The target is a MarR family regulatory protein from *Mycolicibacterium brisbanense*; the sequence may cover only one of its domains.

Target: MGASVEVVGPLLDYLARRLRAELEAELMPLGLKARHMIALTVLREFGERGQSDLGHALGVDATTTVALLNDLESLRLVERRHSPQDRRRHTVVITAAERRLQDCEAIVASLECRMFDIDTGQRSQLRALSVQCAAGAADGPQAPMVTPLAGTPN

Starting template, a nanobody numbered sequentially from its first residue: QVQLQESGGGLVQAGGSLRLSCAASGNIFSILNSGWYRQAPGKERELVAGITYQGIAEYADSVKGRFTISRDNAKNTVYLQMNSLKPEDTAVYYCAVSESGFPFFRLAWSYWGQGTQVTVSS

Co-folded model of the target and the binder:
């Protein structure tokens, strides 16, 4: 074994890629992607909003937003309506999505337990160190964004 | 461990303004999502505003246009500017932080402040 610094970057990269892959695989039978989960969660927690506002919240462009909403409408989880104030805009309203969100939340919880089979103290330590490292990296003007796992494009 | 401390609450007349502050013990708001909840007597706690670590803000319909969430990463502080206050806004306001990769999931709010009272008289 080398006597230099013990690197963690490749392990973290492996874990992140594995989490993304497993989440997407488990969401596939529900007909959902991670970005669908985030969109539905925003709508459940904050109510209806403009289509462009939803796209902004997801960090995606207008074309991707339309494609995502087409998927959610085909699953009958949202509706798009013309805004009363501006008929060129659409308002997105969540409909019958509670069971789908519960299934997604269960998937996330299950993945957390399987991927990080460590005790509460170890989990707390890992979390604290991860926050510390991420905060240091975010201080620069061009610092990489810490992207939520559900919002990361493939 | 993350500690959150709210301040800026108080008594104000209807139509008035208040600015709530949430100071964190660590350098966290650039990497974690945060939000403001409120709880009126006899009611369930409700999320009124959230801000993602990217700086994207979301608001409940009941406060949209009147409240503004913002943050100052250098000061480790998240703010809630509350304008045009109504008696219905009377509540204890709590700052919360999410460590989840999924913003605003209810299961993901890991840290909470002690709350600050806002009272809006008619």
């Amino acid at each position: 074994m080398g006597a230099s610094v013990e690197v963690v970057g490749p392990l973290l990269d492996y874990l992140a890629r594995r989490l993304r892959a497993e989440l997407e695989a488990e969401l596939m039978p529900l007909g959902l992607k991670a970005r669908h989960m985030i969109a539905l969660t925003v709508l459940r927690e904050f109510g209806e909003r403009g289509q462009s506002d939803l796209g902004h919240a997801l960090g995606v462009d207008a074309t991707t937003t339309v494609a995502l909403l087409n998927d959610l409408e085909s699953l009958r989880l949202v509706e798009r309506r013309h805004s009363p104030q501006d008929r060129r805009r659409h308002t997105v309203v969540i409909t019958a999505a509670e069971r789908r969100l519960q299934d997604c939340e269960a998937i996330v919880a299950s993945l957390e337990c399987r991927m990080f089979d460590i005790d509460t103290g170890q989990r707390s330590q890992l979390r604290a160190l991860s926050v510390q490292c991420a905060a240091g990296a975010a201080d620069g003007p061009q610092a990489p964004m810490v992207t939520p796992l559900a919002g990361t494009p493939n | 461990q993350v500690q959150l401390q709210e301040s800026g609450g108080g008594l104000v007349q209807a139509g008035g303004s208040l600015r709530l502050s949430c100071a964190a013990s660590g350098n966290i708001f650039s990497i974690l999502n945060s939000g403001w909840y409120r709880q009126a007597p006899g009611k369930e706690r409700e999320l009124v505003a959230g801000i993602t670590y990217q700086g994207i803000a979301e608001y409940a319909d009941s406060v949209k246009g009147r409240f503004t969430i913002s943050r100052d990463n250098a000061k480790n502080t998240v703010y809630l500017q509350m304008n045009s206050l109504k008696p219905e806004d009377t509540a204890v306001y709590y700052c919360a932080v999410s460590e989840s990769g999924f913003p605003f999931f209810r299961l993901a709010w890991s840290y909470w402040g002690q709350g600050t009272q806002v009272t809006v008289s008619s």

Every structure and every binding outcome on this page was computed from modelled complexes; none was measured.

## Mutant 1: Q54D, E58F

With the starting design as the baseline, Q54D plus E58F was predicted to raise affinity for the target by a large margin. Both positions are in CDR2. Q54 had rested on target M145, and D54 made no lasting contact. E58 had packed on target F46 and formed a salt bridge with target R49. F58 gave up that bridge but covered V42, F46, R49 and A57 of the target. The broader hydrophobic contact probably outweighed the lost charge pair, though the two substitutions were not separated. Both were carried into the template.

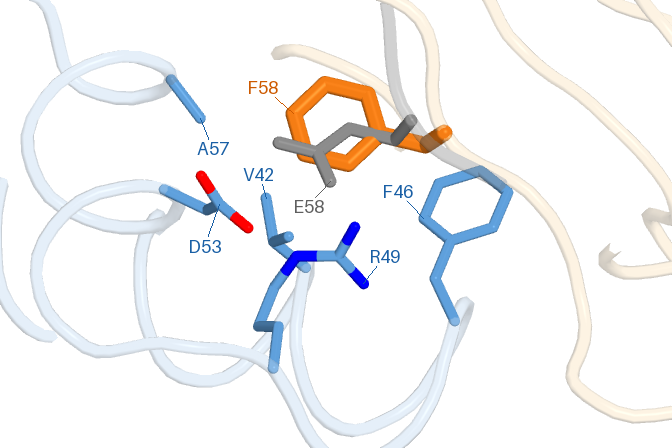
Close-up of E58F, with the old side chain in gray, the new one in orange and target residues V42, F46, R49, D53 and A57 in blue. Throughout, dashed lines are the polar contacts of just the one model drawn; the description keeps to bonds found in a majority of the models.

## Mutant 2: I31M, F58I

Relative to the template, I31M with F58I seemed, in the models, to disfavor complex formation with the target. I31, in CDR1, had packed on target A134 and A135; M31 held no steady contact. In CDR2, I58 still met target V42, F46 and A57 but no longer R49. The pose also shifted: K64 of the binder gained a salt bridge with target D53, while P103, L107 and S110 each lost a contact. Isoleucine is smaller than phenylalanine and lacks its ring, which may have weakened the CDR2 contact. The template stayed as it was.

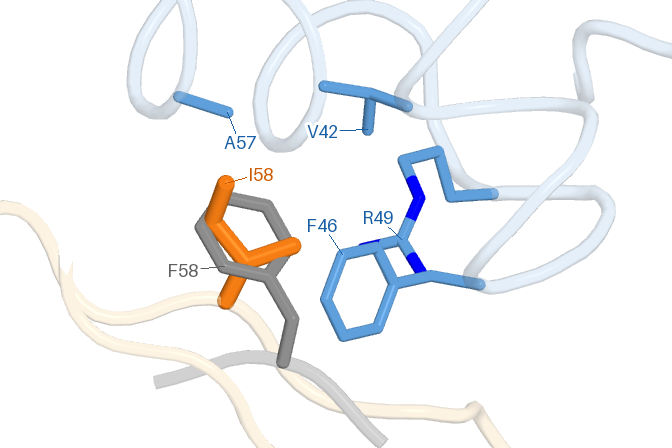
Close-up of F58I beside target residues V42, F46, R49 and A57.

## Mutant 3: E99Q, R106M

Against the template, the E99Q, R106M mutant was predicted to lose on affinity, and heavily. Both residues are in CDR3. E99 had formed a salt bridge with target R127, and R106 one with target E45, despite having the like-charged target R44 close by. The model gave no dependable placement for the mutant, so its new contacts cannot be read. Both substitutions removed a charge that had an opposite partner on the target, a likely part of the loss. Neither was kept.

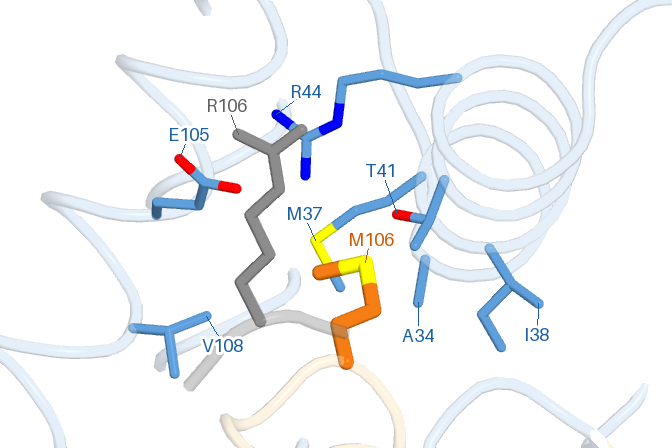
Close-up of R106M, laid onto the earlier design's pose, with target residues A34, M37, I38, T41, R44, E105 and V108.

## Mutant 4: L32V, G50L

As a variant of the template, L32V with G50L was predicted to be a much weaker binder of the target. L32, in CDR1, had packed on target V131. G50, in CDR2, had made only marginal contact with target F46. The modelled complex did not settle into a trustworthy arrangement. Leucine is far bulkier than glycine and may have crowded the surface near F46, but the smaller V32 could also have contributed. The template was unchanged.

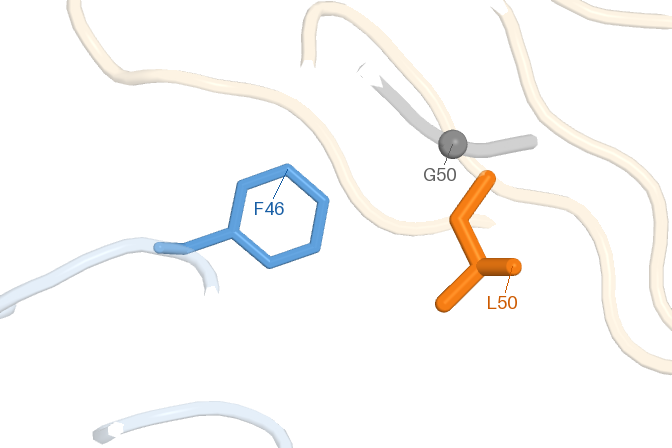
Close-up of G50L beside target residue F46.

## Mutant 5: F104I, F105Q, R106G

Annotation // F104I, F105Q, R106G // probably a far worse binder, by prediction. These three neighbors are in CDR3. F104 had packed on target F46; F105 had covered target M37, T41, E105 and V108; R106 had paired with target E45. No reliable pose came back. The set removed two aromatic rings and a positive charge, and the loss probably reflects some mix of these. All three original residues stayed.

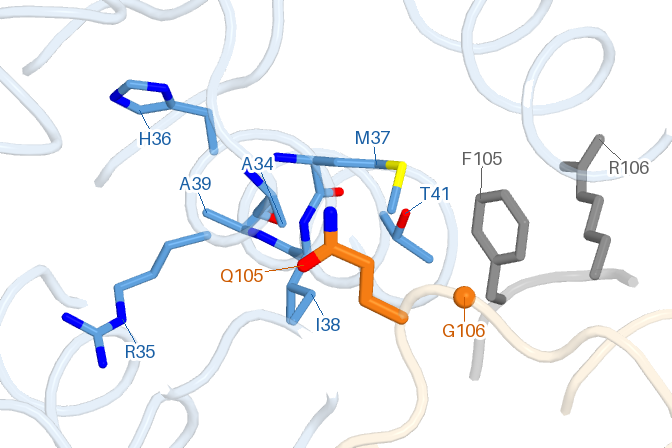
Close-up of F105Q and R106G, laid onto the earlier design's pose, with target residues A34, R35, H36, M37, I38, A39 and T41.

## Mutant 6: G50Y, S110T

Entry G50Y, S110T — effect: predicted to be strongly unfavorable for binding. G50 again began with only a slight touch on target F46, while S110, in CDR3, had packed on target R127. The model could not place the mutant with confidence. Tyrosine adds a large ring where glycine had no side chain, so crowding is a plausible cause. The change at S110 was milder but was not tested alone. The template carried on unaltered.

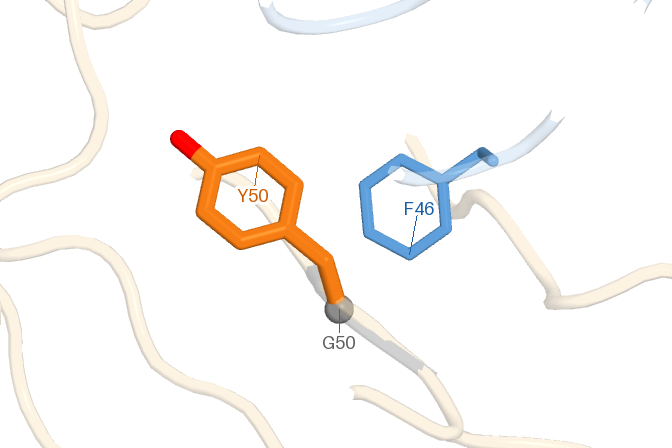
Close-up of G50Y, laid onto the earlier design's pose, with target residue F46.

## Mutant 7: G50F, F58V

With the template as the baseline, G50F plus F58V was predicted to lower affinity for the target sharply. The pair moved bulk from one CDR2 position to another: position 50 gained a ring, and position 58 lost the one that had packed on target V42, F46, R49 and A57. The new arrangement was too uncertain to interpret. Crowding at 50 and a shortfall at 58 are both reasonable suspects. Neither substitution was adopted.

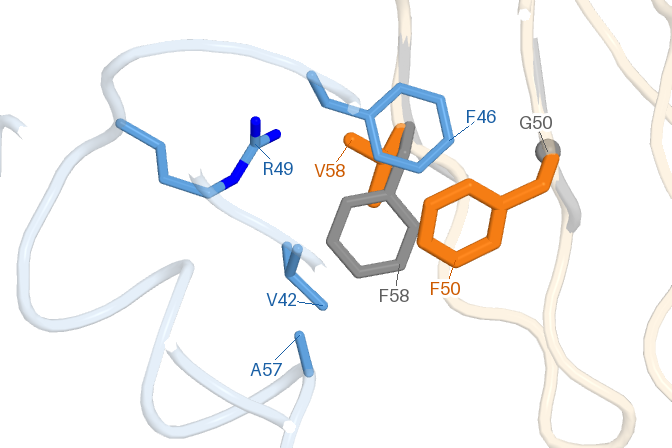
Close-up of F58V and G50F, laid onto the earlier design's pose, with target residues V42, F46, R49 and A57.

## Mutant 8: G50N, E99Q

Relative to the template, G50N with E99Q seemed, by prediction, to disfavor complex formation strongly. N50 put a polar side chain beside target F46, and Q99 again removed the negative charge that had paired with target R127. No firm pose emerged. The lost charge pair may have mattered, as may the added side chain at 50; this mutant cannot tell them apart. G50 and E99 remained in the template.

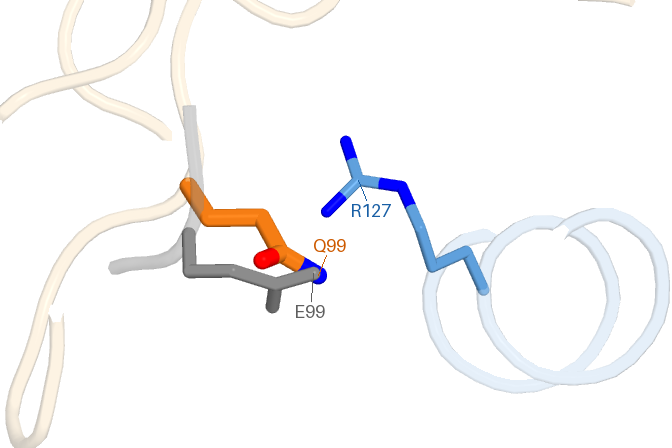
Close-up of E99Q beside target residue R127.

## Mutant 9: R106Y, L107S

Against the template, the R106Y, L107S mutant was predicted to lose on affinity by a wide margin. In CDR3, R106 had its salt bridge with target E45, and L107 had packed on target E105 and A109. The complex could not be modelled confidently. Tyrosine carries no positive charge to offer E45, and serine is smaller and more polar than leucine, so both contacts were probably weakened. The template was retained.

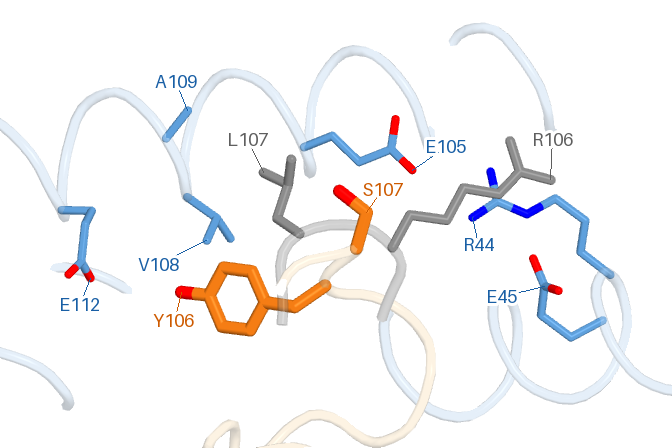
Close-up of R106Y and L107S with target residues R44, E45, E105, V108, A109 and E112.

## Mutant 10: F58L, F102W

As a variant of the template, F58L with F102W was predicted to be a stronger binder of the target. L58, in CDR2, kept target F46 and A57 but let go of V42 and R49. In CDR3, W102 held everything F102 had touched (target L23, M37, V108 and L149) and added I38. Elsewhere, I56 packed on target H56 and F105 reached I38. Tryptophan's larger aromatic surface suits this hydrophobic patch and may explain the gain, though F58L came with it. Both substitutions joined the template.

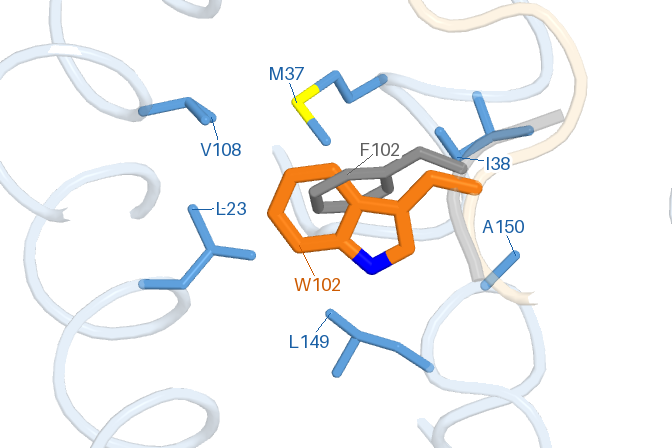
Close-up of F102W with target residues L23, M37, I38, V108, L149 and A150.

## Mutant 11: W102M, P103V

Annotation // W102M, P103V // probably a far worse binder, by prediction. W102 had just been seen against target L23, M37, I38, V108 and L149, with P103 beside it on I38. The mutant gave no pose worth reading. Methionine is hydrophobic but has no ring, so it probably filled the patch less well; P103V may have added to the loss. W102 and P103 stayed.

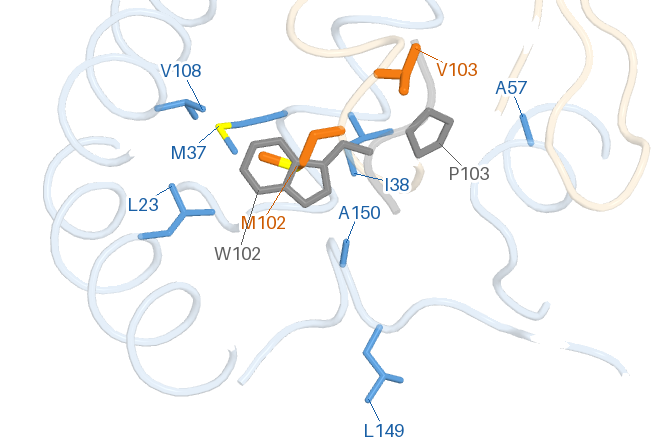
Close-up of W102M and P103V with target residues L23, M37, I38, A57, V108, L149 and A150.

## Mutant 12: F29S, D54R

Entry F29S, D54R — effect: predicted to be strongly unfavorable for binding. F29, in CDR1, had no steady contact, and S29 only grazed target V131, Q132 and A135. Position 54 was free of lasting contact both before and after. Elsewhere, I31 lost target A134 and A135, S110 lost R127, and E99 gained V131. These modest shifts do not explain so large a drop. Neither substitution was kept.

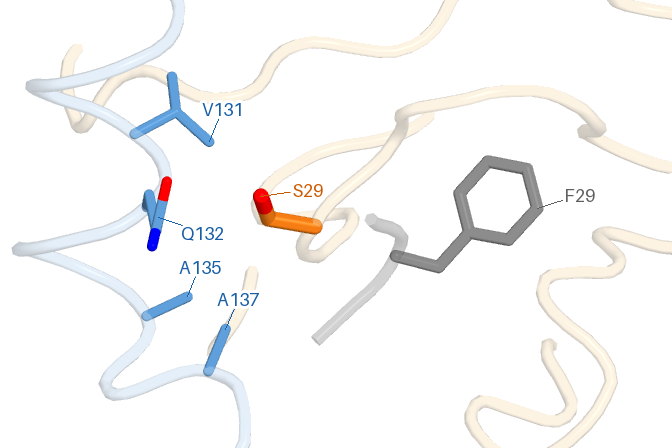
Close-up of F29S, with the old binder laid onto the new pose, and target residues V131, Q132, A135 and A137.

## Mutant 13: F29S, E99W, Y111I

With the template as the baseline, F29S, E99W and Y111I together were predicted to raise affinity for the target. S29 only grazed target A138. E99, by now barely in contact with target R127, became W99, which packed on V131, A134 and A135. I111 kept target V131 but dropped R127, which instead received hydrogen bonds from the backbones of W109 and S110. I31 gave up A134 and A135. A large hydrophobic ring suits that valine and alanine surface, a likely contributor, but the three changes were not separated. All three entered the template.

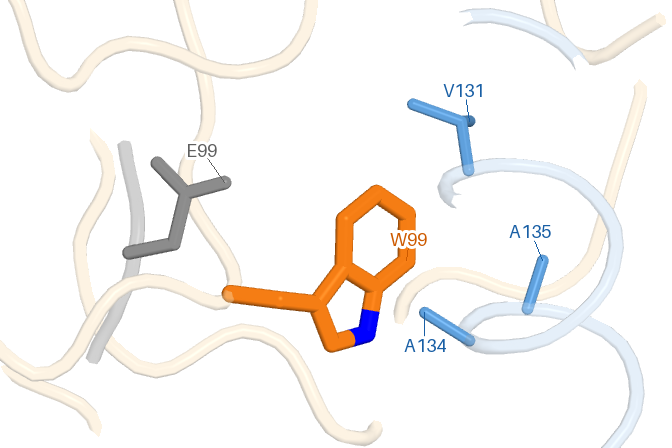
Close-up of E99W, with the old binder laid onto the new pose, and target residues V131, A134 and A135.

## Mutant 14: W99H, W102F, S110G

Relative to the template, W99H, W102F and S110G together seemed, in the models, to disfavor complex formation strongly. H99 left target V131, A134 and A135 and turned to R127, with hydrogen bonds and packing there. F102 lost target I38 and L149, and G110 lost its backbone hydrogen bond to R127. The pose shifted as well. New polar contacts apparently did not make up for the smaller hydrophobic surface. The template was not altered.

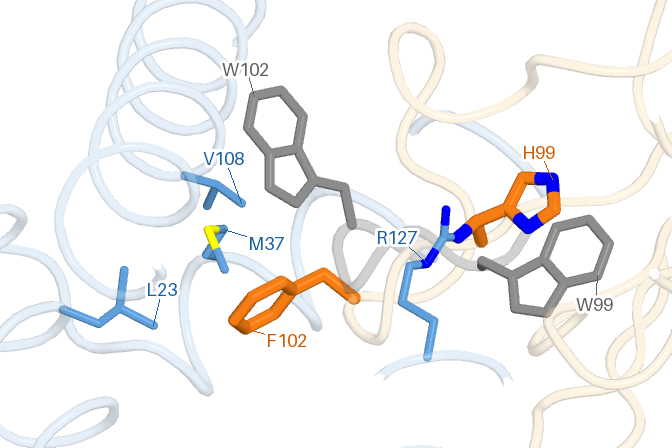
Close-up of W102F and W99H, with the old binder laid onto the new pose, and target residues L23, M37, V108 and R127.

## Mutant 15: G50W, W99I

Against the template, the G50W, W99I mutant was predicted to lose on affinity by a large margin. W50 placed a very large side chain near target F46, and I99 replaced the ring that had covered target V131, A134 and A135. The modelled placement could not be trusted. Crowding at 50, lost surface at 99, or both may be responsible. G50 and W99 were retained.

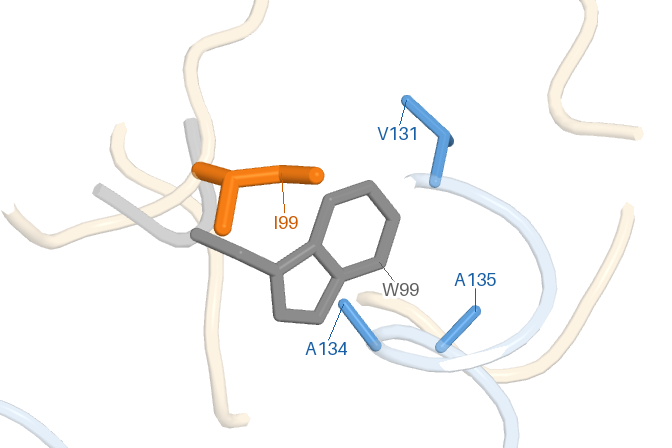
Close-up of W99I with target residues V131, A134 and A135.

## Mutant 16: R106Y, L107N

As a variant of the template, R106Y with L107N was predicted to be a much weaker binder of the target. R106 had formed salt bridges with target E45 and E105, and L107 had packed on E105 and V108. Y106 and N107 held no steady contact, the pose moved, and F105 lost target I38. Removing the positive charge between two acidic residues probably hurt, with the polar N107 a possible second cause. Neither substitution was accepted.

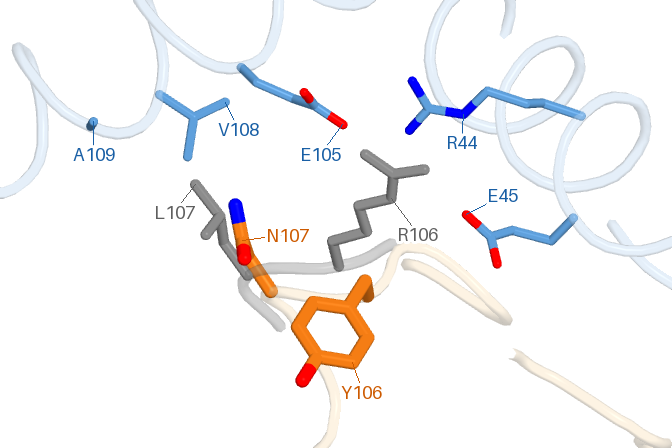
Close-up of R106Y and L107N with target residues R44, E45, E105, V108 and A109.

## Final design

The best design overall was mutant 13, predicted to bind far better than the start. It carries F29S, Q54D, E58L, E99W, F102W and Y111I.

Final sequence: QVQLQESGGGLVQAGGSLRLSCAASGNISSILNSGWYRQAPGKERELVAGITYDGIALYADSVKGRFTISRDNAKNTVYLQMNSLKPEDTAVYYCAVSWSGWPFFRLAWSIWGQGTQVTVSS

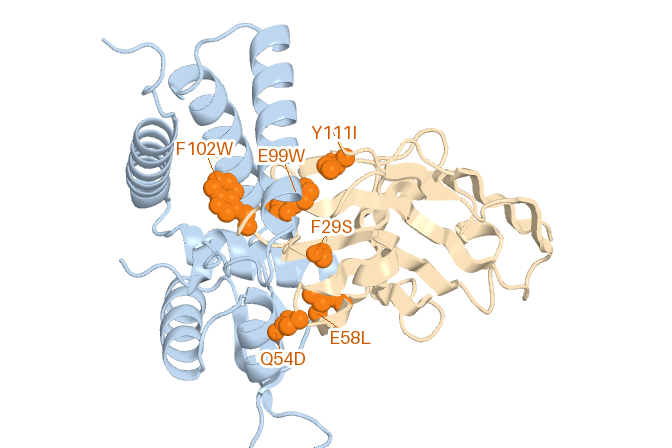
The whole final complex, with the target in pale blue, the binder in pale orange and the side chains that differ from the start as orange spheres.

## What this target wants from a binder

The predictions favor a CDR3 that is mostly hydrophobic, with one well-placed positive charge. Position 102 faces target L23, M37, I38, V108 and L149, and tryptophan is favored there; the designs with methionine or phenylalanine in its place fared far worse, though always alongside other changes. F104 and F105 extend this surface over target F46 and M37. At 99, tryptophan against V131, A134 and A135 appeared in the best design, while glutamine, histidine and isoleucine appeared only in losing ones.

R106 is best left as arginine, facing target E45 and E105: methionine, glycine and tyrosine all came with large predicted losses. L107 beside it seems to call for a hydrophobic side chain, but serine and asparagine were tried only together with R106Y.

In CDR2, position 58 favors a hydrophobic residue against target F46 and A57. Phenylalanine and leucine both appeared in improved designs, isoleucine and valine only in weaker ones. G50 is best kept as glycine: leucine, tyrosine, phenylalanine, asparagine and tryptophan all accompanied large losses, consistent with little spare room, though never tested alone. At 54, aspartate was tolerated, and arginine is best avoided on present evidence, for reasons the contacts do not show.